The target was a bacterial peptidoglycan-binding domain-containing protein.

Target sequence: MADKNLSGLAWFKANQSKYPNSNKISALASGFKTSVQAFEKALKAAGATIIVSSTKRNKSRAYIMRYAWDVANKKTAPDKVPKITGVDINWDHGDAAKSIKAAKEMIGSSGFNIAYKPSLTSRHIEGKAIDWTIKWNKELKIKDKKGKEVVIKSSPKSGQNKELHAVGKTYGVVKLASDPPHWSTDGR

Starting minibinder: QMTEAEKYRRQRRMMYELMEILLAMQQKNKGLSPEEYEQLRQRAESFDGEMREQFLNFLEGLQQ

Here is the predicted structure of the unmutated complex.
């Protein structure tokens, strides 16, 4: 039987759905999950609207995407890609040109559709970050972790609001100011 | 000329600015028509695959 684990578009189509990312709060690491649930409850009680775009990023998926990109762009030799438990893939077709072509197909429009170098490190991979969009109207009367009511009258009326960042910090949900949706255990 | 990292951050910022606009609109008008939803799904094709996933997750939440 031909090696079913050879990298390429056929491997992607057969296997990519085994490694899903999540947009569910339930997928967060247990400590951060509790912090986010409490902050979410306070936000909803105050009348904010919330949509979650990303939580846990699957580390096996990140590995596959990154090394498909690295092999396709000649940044890592096919026979030098490290193995990872739970991902049965053979990056080395026995020929460098074949291996690179297979990886290029994986990152192309019929595969992962990767335009930018994937990261292997992220609070999302640890389950310690959430990307969400938060909006409200007028003022927000929100309780911090200690139960103190904070009245936010300032703009913007969104997750970009610096007074809201202070409230989130009391719950252990810390804003990364440079990345609009991103909150984490430590603001990274 | 922008670096790859700067291009990524700019596209990501644009995507989330659009998401904030869409959510603000929902607060005023109660939701998306099927035609509007399809146009936004088509717009998602212009994003990097990871951003595309995040944008589609947002649209699913917006319809709920």
């Amino acid at each position: 039987m031909a090696d079913k684990n050879l990298s390429g578009l056929a491997w992607f189509k057969a296997n990519q759905s085994k490694y899903p990312n999540s947009n569910k709060i339930s997928a967060l690491a247990s400590g951060f999950k509790t912090s986010v649930q409490a902050f979410e409850k306070a936000l909803k009680a105050a009348g904010a609207t919330i949509i979650v775009s990303s939580t846990k990023r699957n580390k096996s998926r990140a590995y596959i995407m990154r090394y498909a990109w690295d092999v396709a762009n000649k940044k890592t030799a096919p026979d030098k890609v490290p193995k990872i438990t739970g991902v049965d893939i053979n990056w080395d077709h026995g020929d460098a040109a074949k291996s690179i072509k297979a990886a290029k197909e994986m990152i192309g429009s019929s595969g992962f559709n990767i335009a930018y170098k994937p990261s292997l490190t992220s609070r999302h991979i640890e389950g310690k970050a959430i990307d969400w969009t938060i909006k409200w109207n007028k003022e927000l009367k929100i309780k911090d972790k200690k139960g103190k009511e904070v009245v936010i009258k300032s703009s913007p009326k969104s997750g970009q609001n610096k007074e809201l960042h202070a409230v989130g910090k009391t719950y252990g949900v810390v804003k990364l100011a440079s990345d609009p949706p991103h909150w984490s255990t430590d603001g990274r | 000329q922008m670096t790859e990292a700067e291009k990524y951050r700019r596209q990501r910022r644009m995507m989330y600015e659009l998401m904030e606009i869409l959510l603000a609109m929902q607060q005023k008008n109660k939701g998306l028509s099927p035609e509007e939803y399809e146009q936004l799904r088509q717009r998602a094709e212009s994003f990097d695959g990871e951003m595309r996933e995040q944008f589609l997750n947002f649209l699913e939440g917006l319809q709920q």

Nothing was measured at the bench: all structures and effects on binding were model predictions.

The first design, E20Q+D48R, ranked level with the starting binder, which remained the incumbent. In the binder's loop, Asp48 had hydrogen-bonded to the backbone of target Ala115 and Tyr116. Arginine bonded to the neighbouring Ile114 backbone instead, apparently an even trade. Binder position 20 only grazed the target either way.

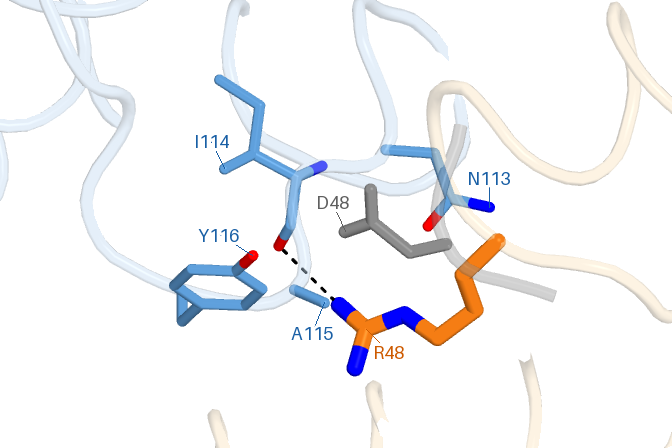
D48R beside target Asn113 to Tyr116, with the old side chain gray, the new one orange and the target's residues blue. These views use one predicted model apiece and draw its polar contacts as dashes; the text goes by what most predictions agree on, which may be fewer bonds.

With Y8I+R12I+Q27K, the modelled interface deteriorated sharply. Isoleucine still lay against target Tyr116, as Tyr8 had, and Lys27 exchanged a hydrogen bond to target Thr49 for one to the Gly47 backbone. The likeliest culprit was on the binder's first helix, where Arg12 had formed salt bridges with target Asp131 and Asp179. Isoleucine had no charge to offer these acids.

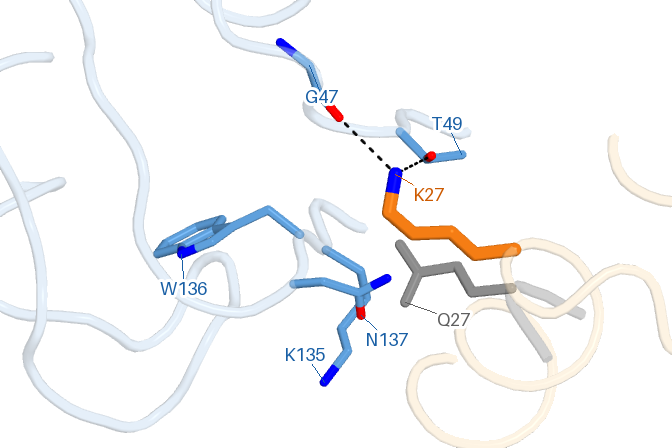
Q27K with target Gly47, Thr49 and Lys135 to Asn137.

E4H+M19R left the ranking essentially unchanged. Binder position 4 stayed at the fringe, near target Ala115 and Tyr116. Arg19 found a hydrogen bond to target Ser53, which methionine had only brushed, but binder Asp48 lost its bond to the Tyr116 backbone.

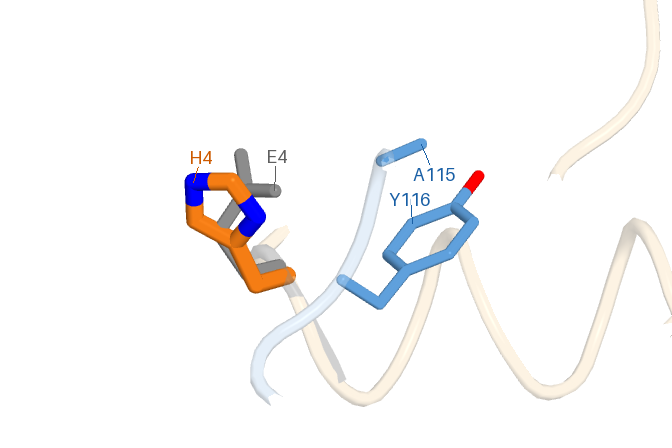
E4H near target Ala115 and Tyr116.

M51L+E53R ranked lower. Both swaps removed contacts from the binder's third helix: Met51 had rested on target Tyr116, Glu53 had hydrogen-bonded to target Asn21, and neither replacement engaged steadily. Leucine may have lacked methionine's reach, and arginine could not accept a hydrogen bond as glutamate did.

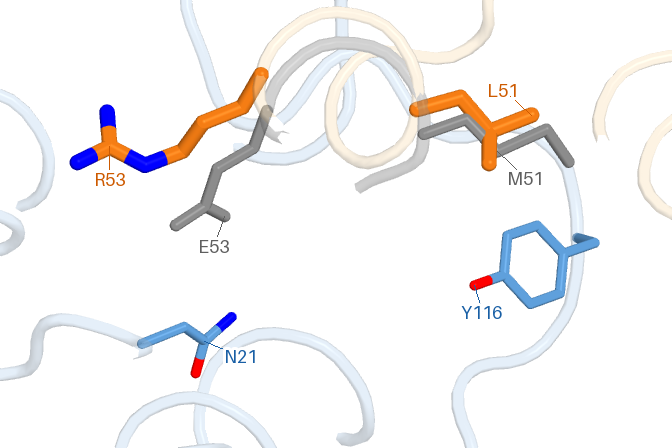
E53R and M51L with target Asn21 and Tyr116.

K7Q+Q27A+D48S brought neither a predicted gain nor a loss. The binder gave up Lys7's contact with target Tyr116, Gln27's hydrogen bond to target Thr49, and Asp48's bonds to the target backbone. These interactions seemed dispensable, perhaps because water competes well for exposed polar groups.

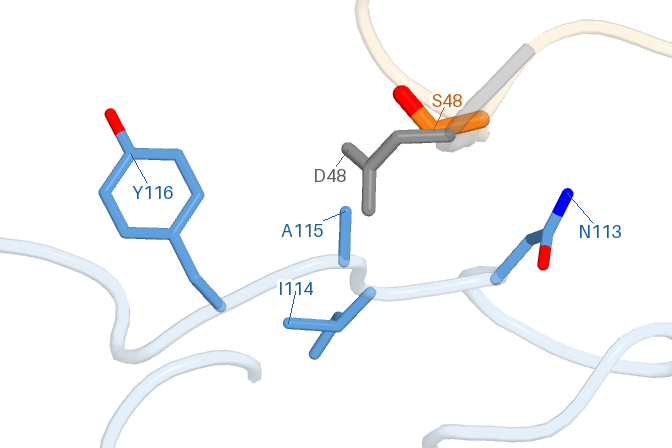
D48S alongside target Asn113 to Tyr116.

F47A+L62R produced a large predicted loss. Binder Leu62 had packed against target Ile51, and arginine scarcely reached it, a poor exchange on a hydrophobic patch. Phe47 had little contact with the target, so any cost of removing it may have come through the binder's own fold.

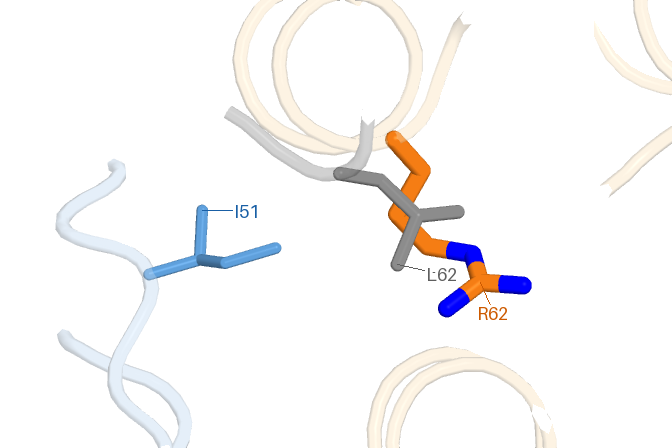
L62R next to target Ile51.

Y16Q+F47N also ranked far lower. Binder Tyr16 had lain against target Ser53 and Pro181. Glutamine kept proline contacts and hydrogen-bonded to target Thr133, but lacked the flat aromatic face that suits a proline ring. Asn47 made no lasting contact, and the loss of Phe47 was again a possible cause.

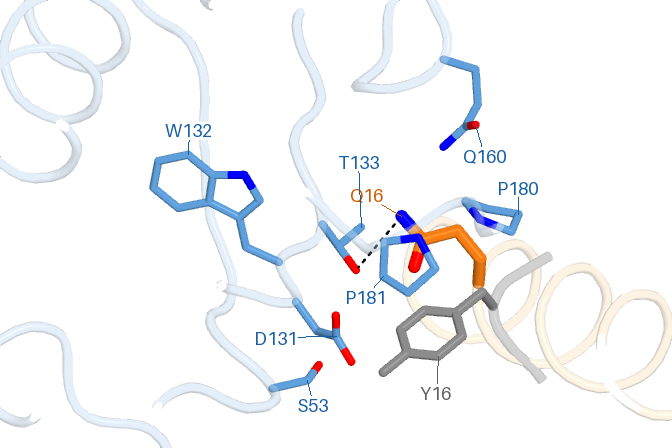
Y16Q among target residues including Ser53, Thr133, Pro180 and Pro181.

The modelled interaction got stronger with A5K+Q27I+G49E, which became the incumbent. Lys5 reached target Tyr116, where alanine had made no steady contact. Ile27 replaced a hydrogen bond with packing against target Thr49 and Lys135, both of which offer nonpolar carbon. Glu49, on the third helix, kept glycine's backbone bond to target Asn113 while adding a salt bridge to Arg61 and contact with Met65 and Phe112. No swap could be credited alone.

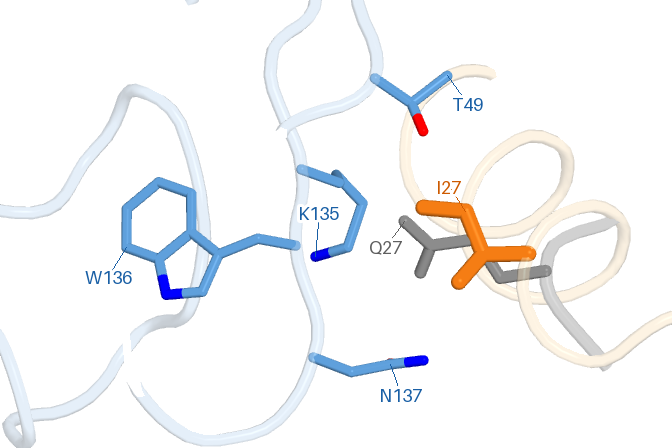
Q27I with target Thr49 and Lys135 to Asn137.

F47Q+G61R ranked below this new incumbent. Gln47 preserved a backbone bond to target Asn113. The binder's new Arg61 packed on target Ile51 and bonded to the Asn23 backbone, but put a positive charge near Lys24. That repulsion, or the missing phenylalanine, could have outweighed the added contacts.

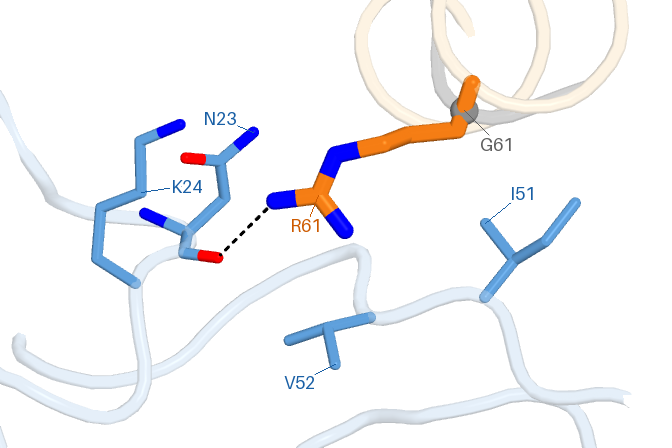
G61R with target Asn23, Lys24, Ile51 and Val52.

K5Y+E49S made no appreciable difference to the ranking and was set aside. Tyrosine took over lysine's contact with target Tyr116. Ser49 held the backbone bond to target Asn113 but lost the Arg61 salt bridge and the nearby packing. Glutamate thus looked optional, although a new bridge from binder Glu20 to target Lys135 may have compensated.

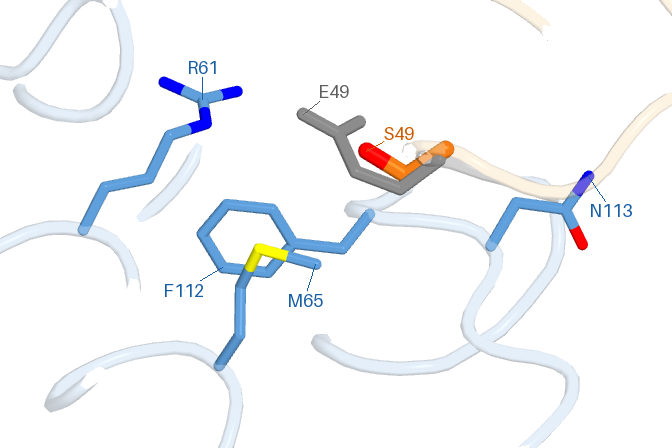
E49S with target Arg61, Met65, Phe112 and Asn113.

D48S+Q54D ranked higher and took over as the incumbent. Ser48 made only glancing contact where aspartate had packed on target Ala115. Binder Gln54 had touched target Ser54 and hydrogen-bonded to Asp131; the shorter Asp54 settled against Ser53 with a backbone hydrogen bond, despite sitting near Asp131's like charge. Elsewhere, binder Glu53 gained a salt bridge to target Arg61, and Glu20 a hydrogen bond to target Ser158. Since D48S had appeared earlier in a neutral design, Q54D was the likelier contributor, though it was never isolated.

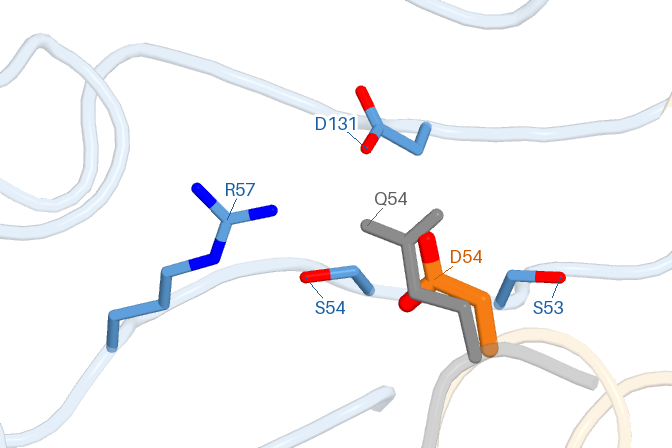
Q54D with target Ser53, Ser54, Arg57 and Asp131.

E4P+E50Y+G61Q roughly tied, so the incumbent stayed. Tyr50 gave up glutamate's salt bridge to target Arg57 but packed against that arginine and Met65, plausibly a fair substitute. Gln61 touched target Ile51 and bonded to the Val52 backbone without adding charge, while Pro4 remained peripheral.

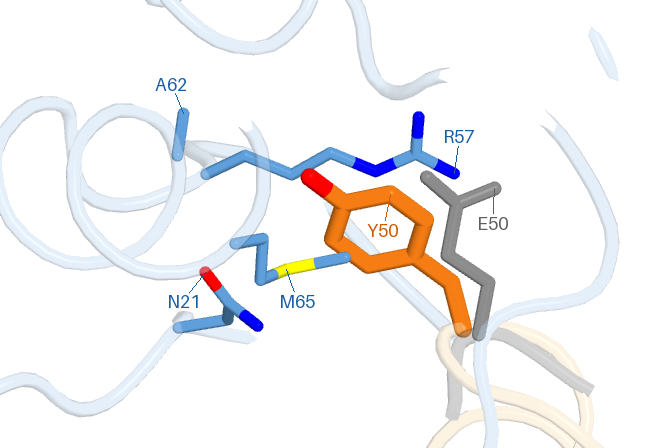
E50Y with target Asn21, Arg57, Ala62 and Met65.

R12I+M19Q+F58Y ranked much lower, and the binder could not be placed with confidence, so its new contacts were unknown. The swaps removed Arg12's acid-pairing charge, altered the marginal Met19, and added a hydroxyl to Phe58, which had packed on target Ile51 and Thr133. Suspicion again fell on losing Arg12.

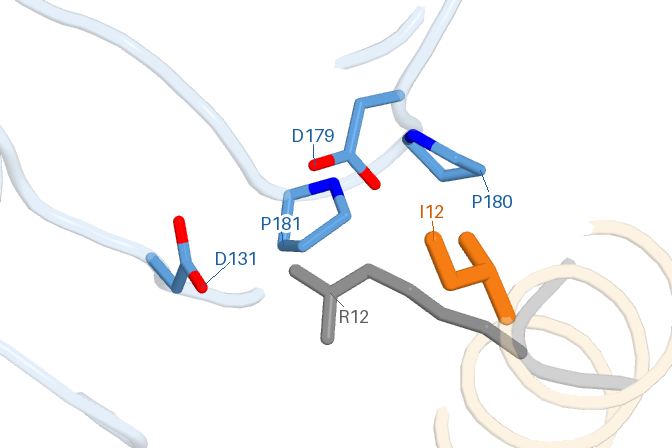
R12I laid onto the incumbent's pose, with target Asp131, Asp179, Pro180 and Pro181.

R12S+R52Y was expected to hurt badly. Serine, short and uncharged, lost the bridges to target Asp131 and Asp179, and tyrosine lost binder Arg52's hydrogen bond to the target Phe112 backbone. A small polar residue appeared no better at position 12 than a hydrophobic one.

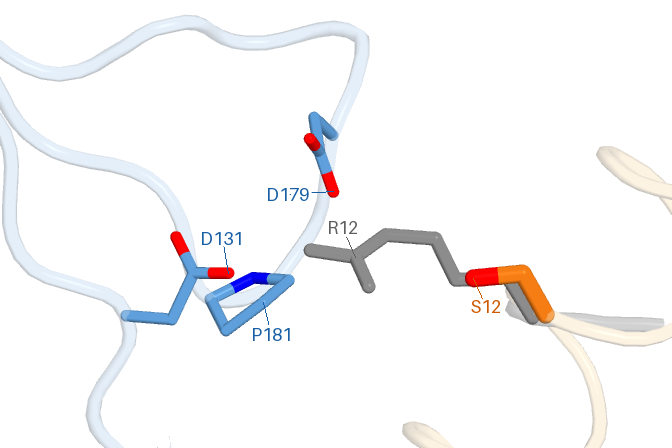
R12S with target Asp131, Asp179 and Pro181.

The modelled interaction weakened with E49K+F58Y. Lys49 found contacts with target Phe12 and Gln16, but faced target Arg61 with a like charge. Given that neutral serine had been tolerated there, repulsion was a reasonable explanation. Tyr58 retained the packing on target Ile51 and Thr133, though its hydroxyl may have carried a cost.

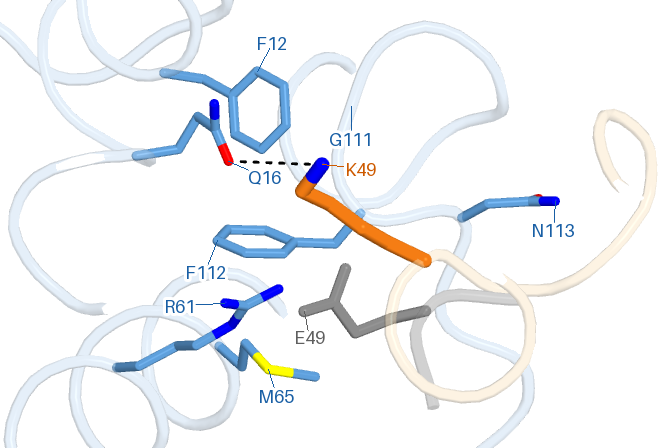
E49K among target residues including Phe12, Gln16, Arg61 and Phe112.

R10K+G31K ranked about the same as the incumbent. Neither binder position, one on the first helix and one in a loop, touched the target consistently before or after.

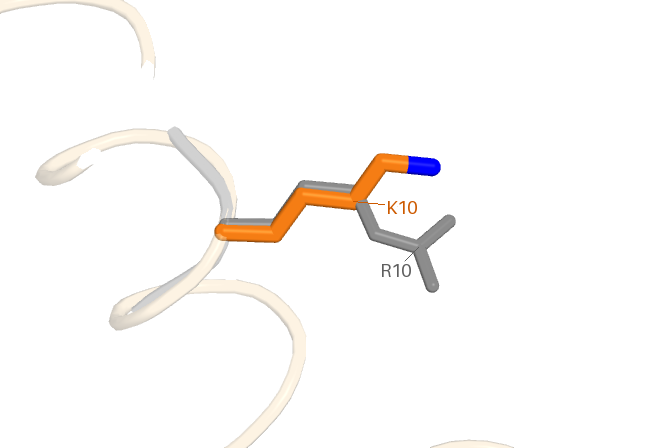
R10K, with no target residue close enough to be drawn.

For R12W+L23Y, the predicted loss was severe. Tyr23 kept leucine's packing on target Thr49, Ile51, Thr133 and Lys135, and even added hydrogen bonds. Trp12, however, made no stable contact, and binder Arg13 lost its hold on target Ser178 and Pro180. Bulk apparently could not replace Arg12's charge.

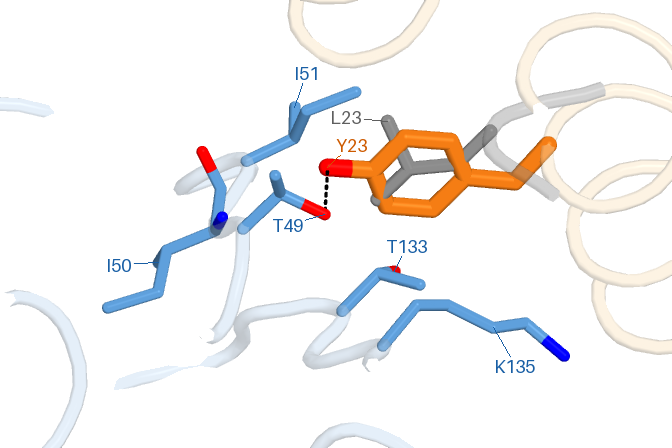
L23Y with target Thr49, Ile50, Ile51, Thr133 and Lys135.

A24M+F58I+L62Y degraded the modelled interface considerably. Met24 gained packing on target Lys135, but Ile58 kept only Ile51, losing Thr133, and Tyr62 came away from Ile51 altogether. The patch seemed to need a particular shape as well as hydrophobicity.

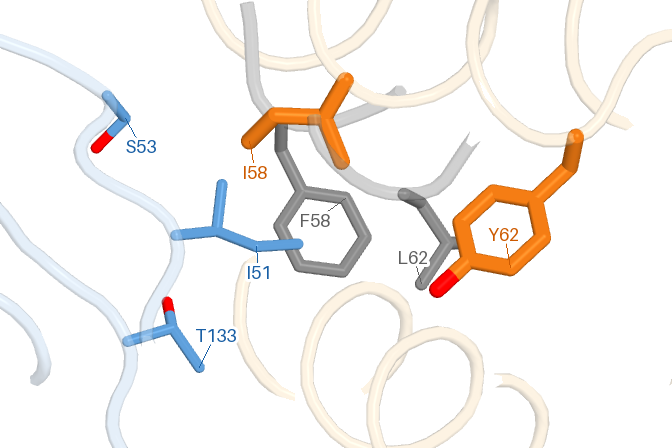
F58I and L62Y with target Ile51, Ser53 and Thr133.

The best design overall carried A5K+Q27I+D48S+G49E+Q54D and ranked above the start, with a confidently predicted interface.

Final sequence: QMTEKEKYRRQRRMMYELMEILLAMQIKNKGLSPEEYEQLRQRAESFSEEMREDFLNFLEGLQQ

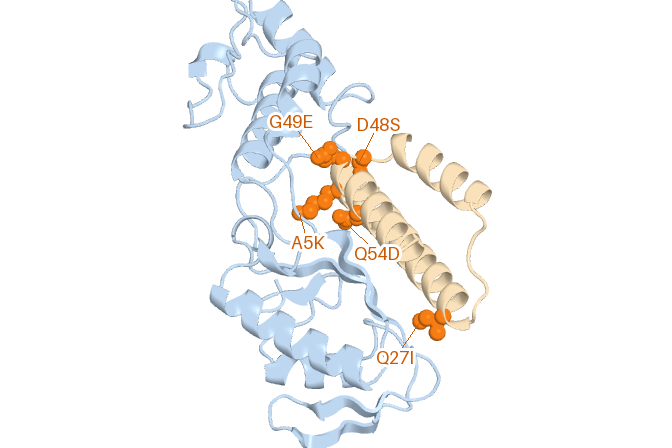
The final complex, with the target pale blue, the binder pale orange and side chains that differ from the start as orange spheres.

Taken together, the predictions favored arginine at binder position 12, facing target Asp131 and Asp179. Every design that replaced it ranked far lower, though always alongside other swaps. They also favored a hydrophobic surface of Leu23, Ile27, Phe58 and Leu62 over the target's strand residues Thr49, Ile51, Thr133 and Lys135, and an aromatic Tyr16 against target Pro180 and Pro181. Phe47 appeared worth keeping, for reasons its contacts did not explain.

On the binder's third helix, the preference was for acids near target Arg57 and Arg61, although serine at 49 and tyrosine at 50 were tolerated, and for a short aspartate at 54 against target Ser53. Binder positions 4, 10, 31 and 48 looked permissive. The models argued against positive charge at binder positions 49, 53 and 61, and against reshaping the side chains at 58 and 62 that covered target Ile51.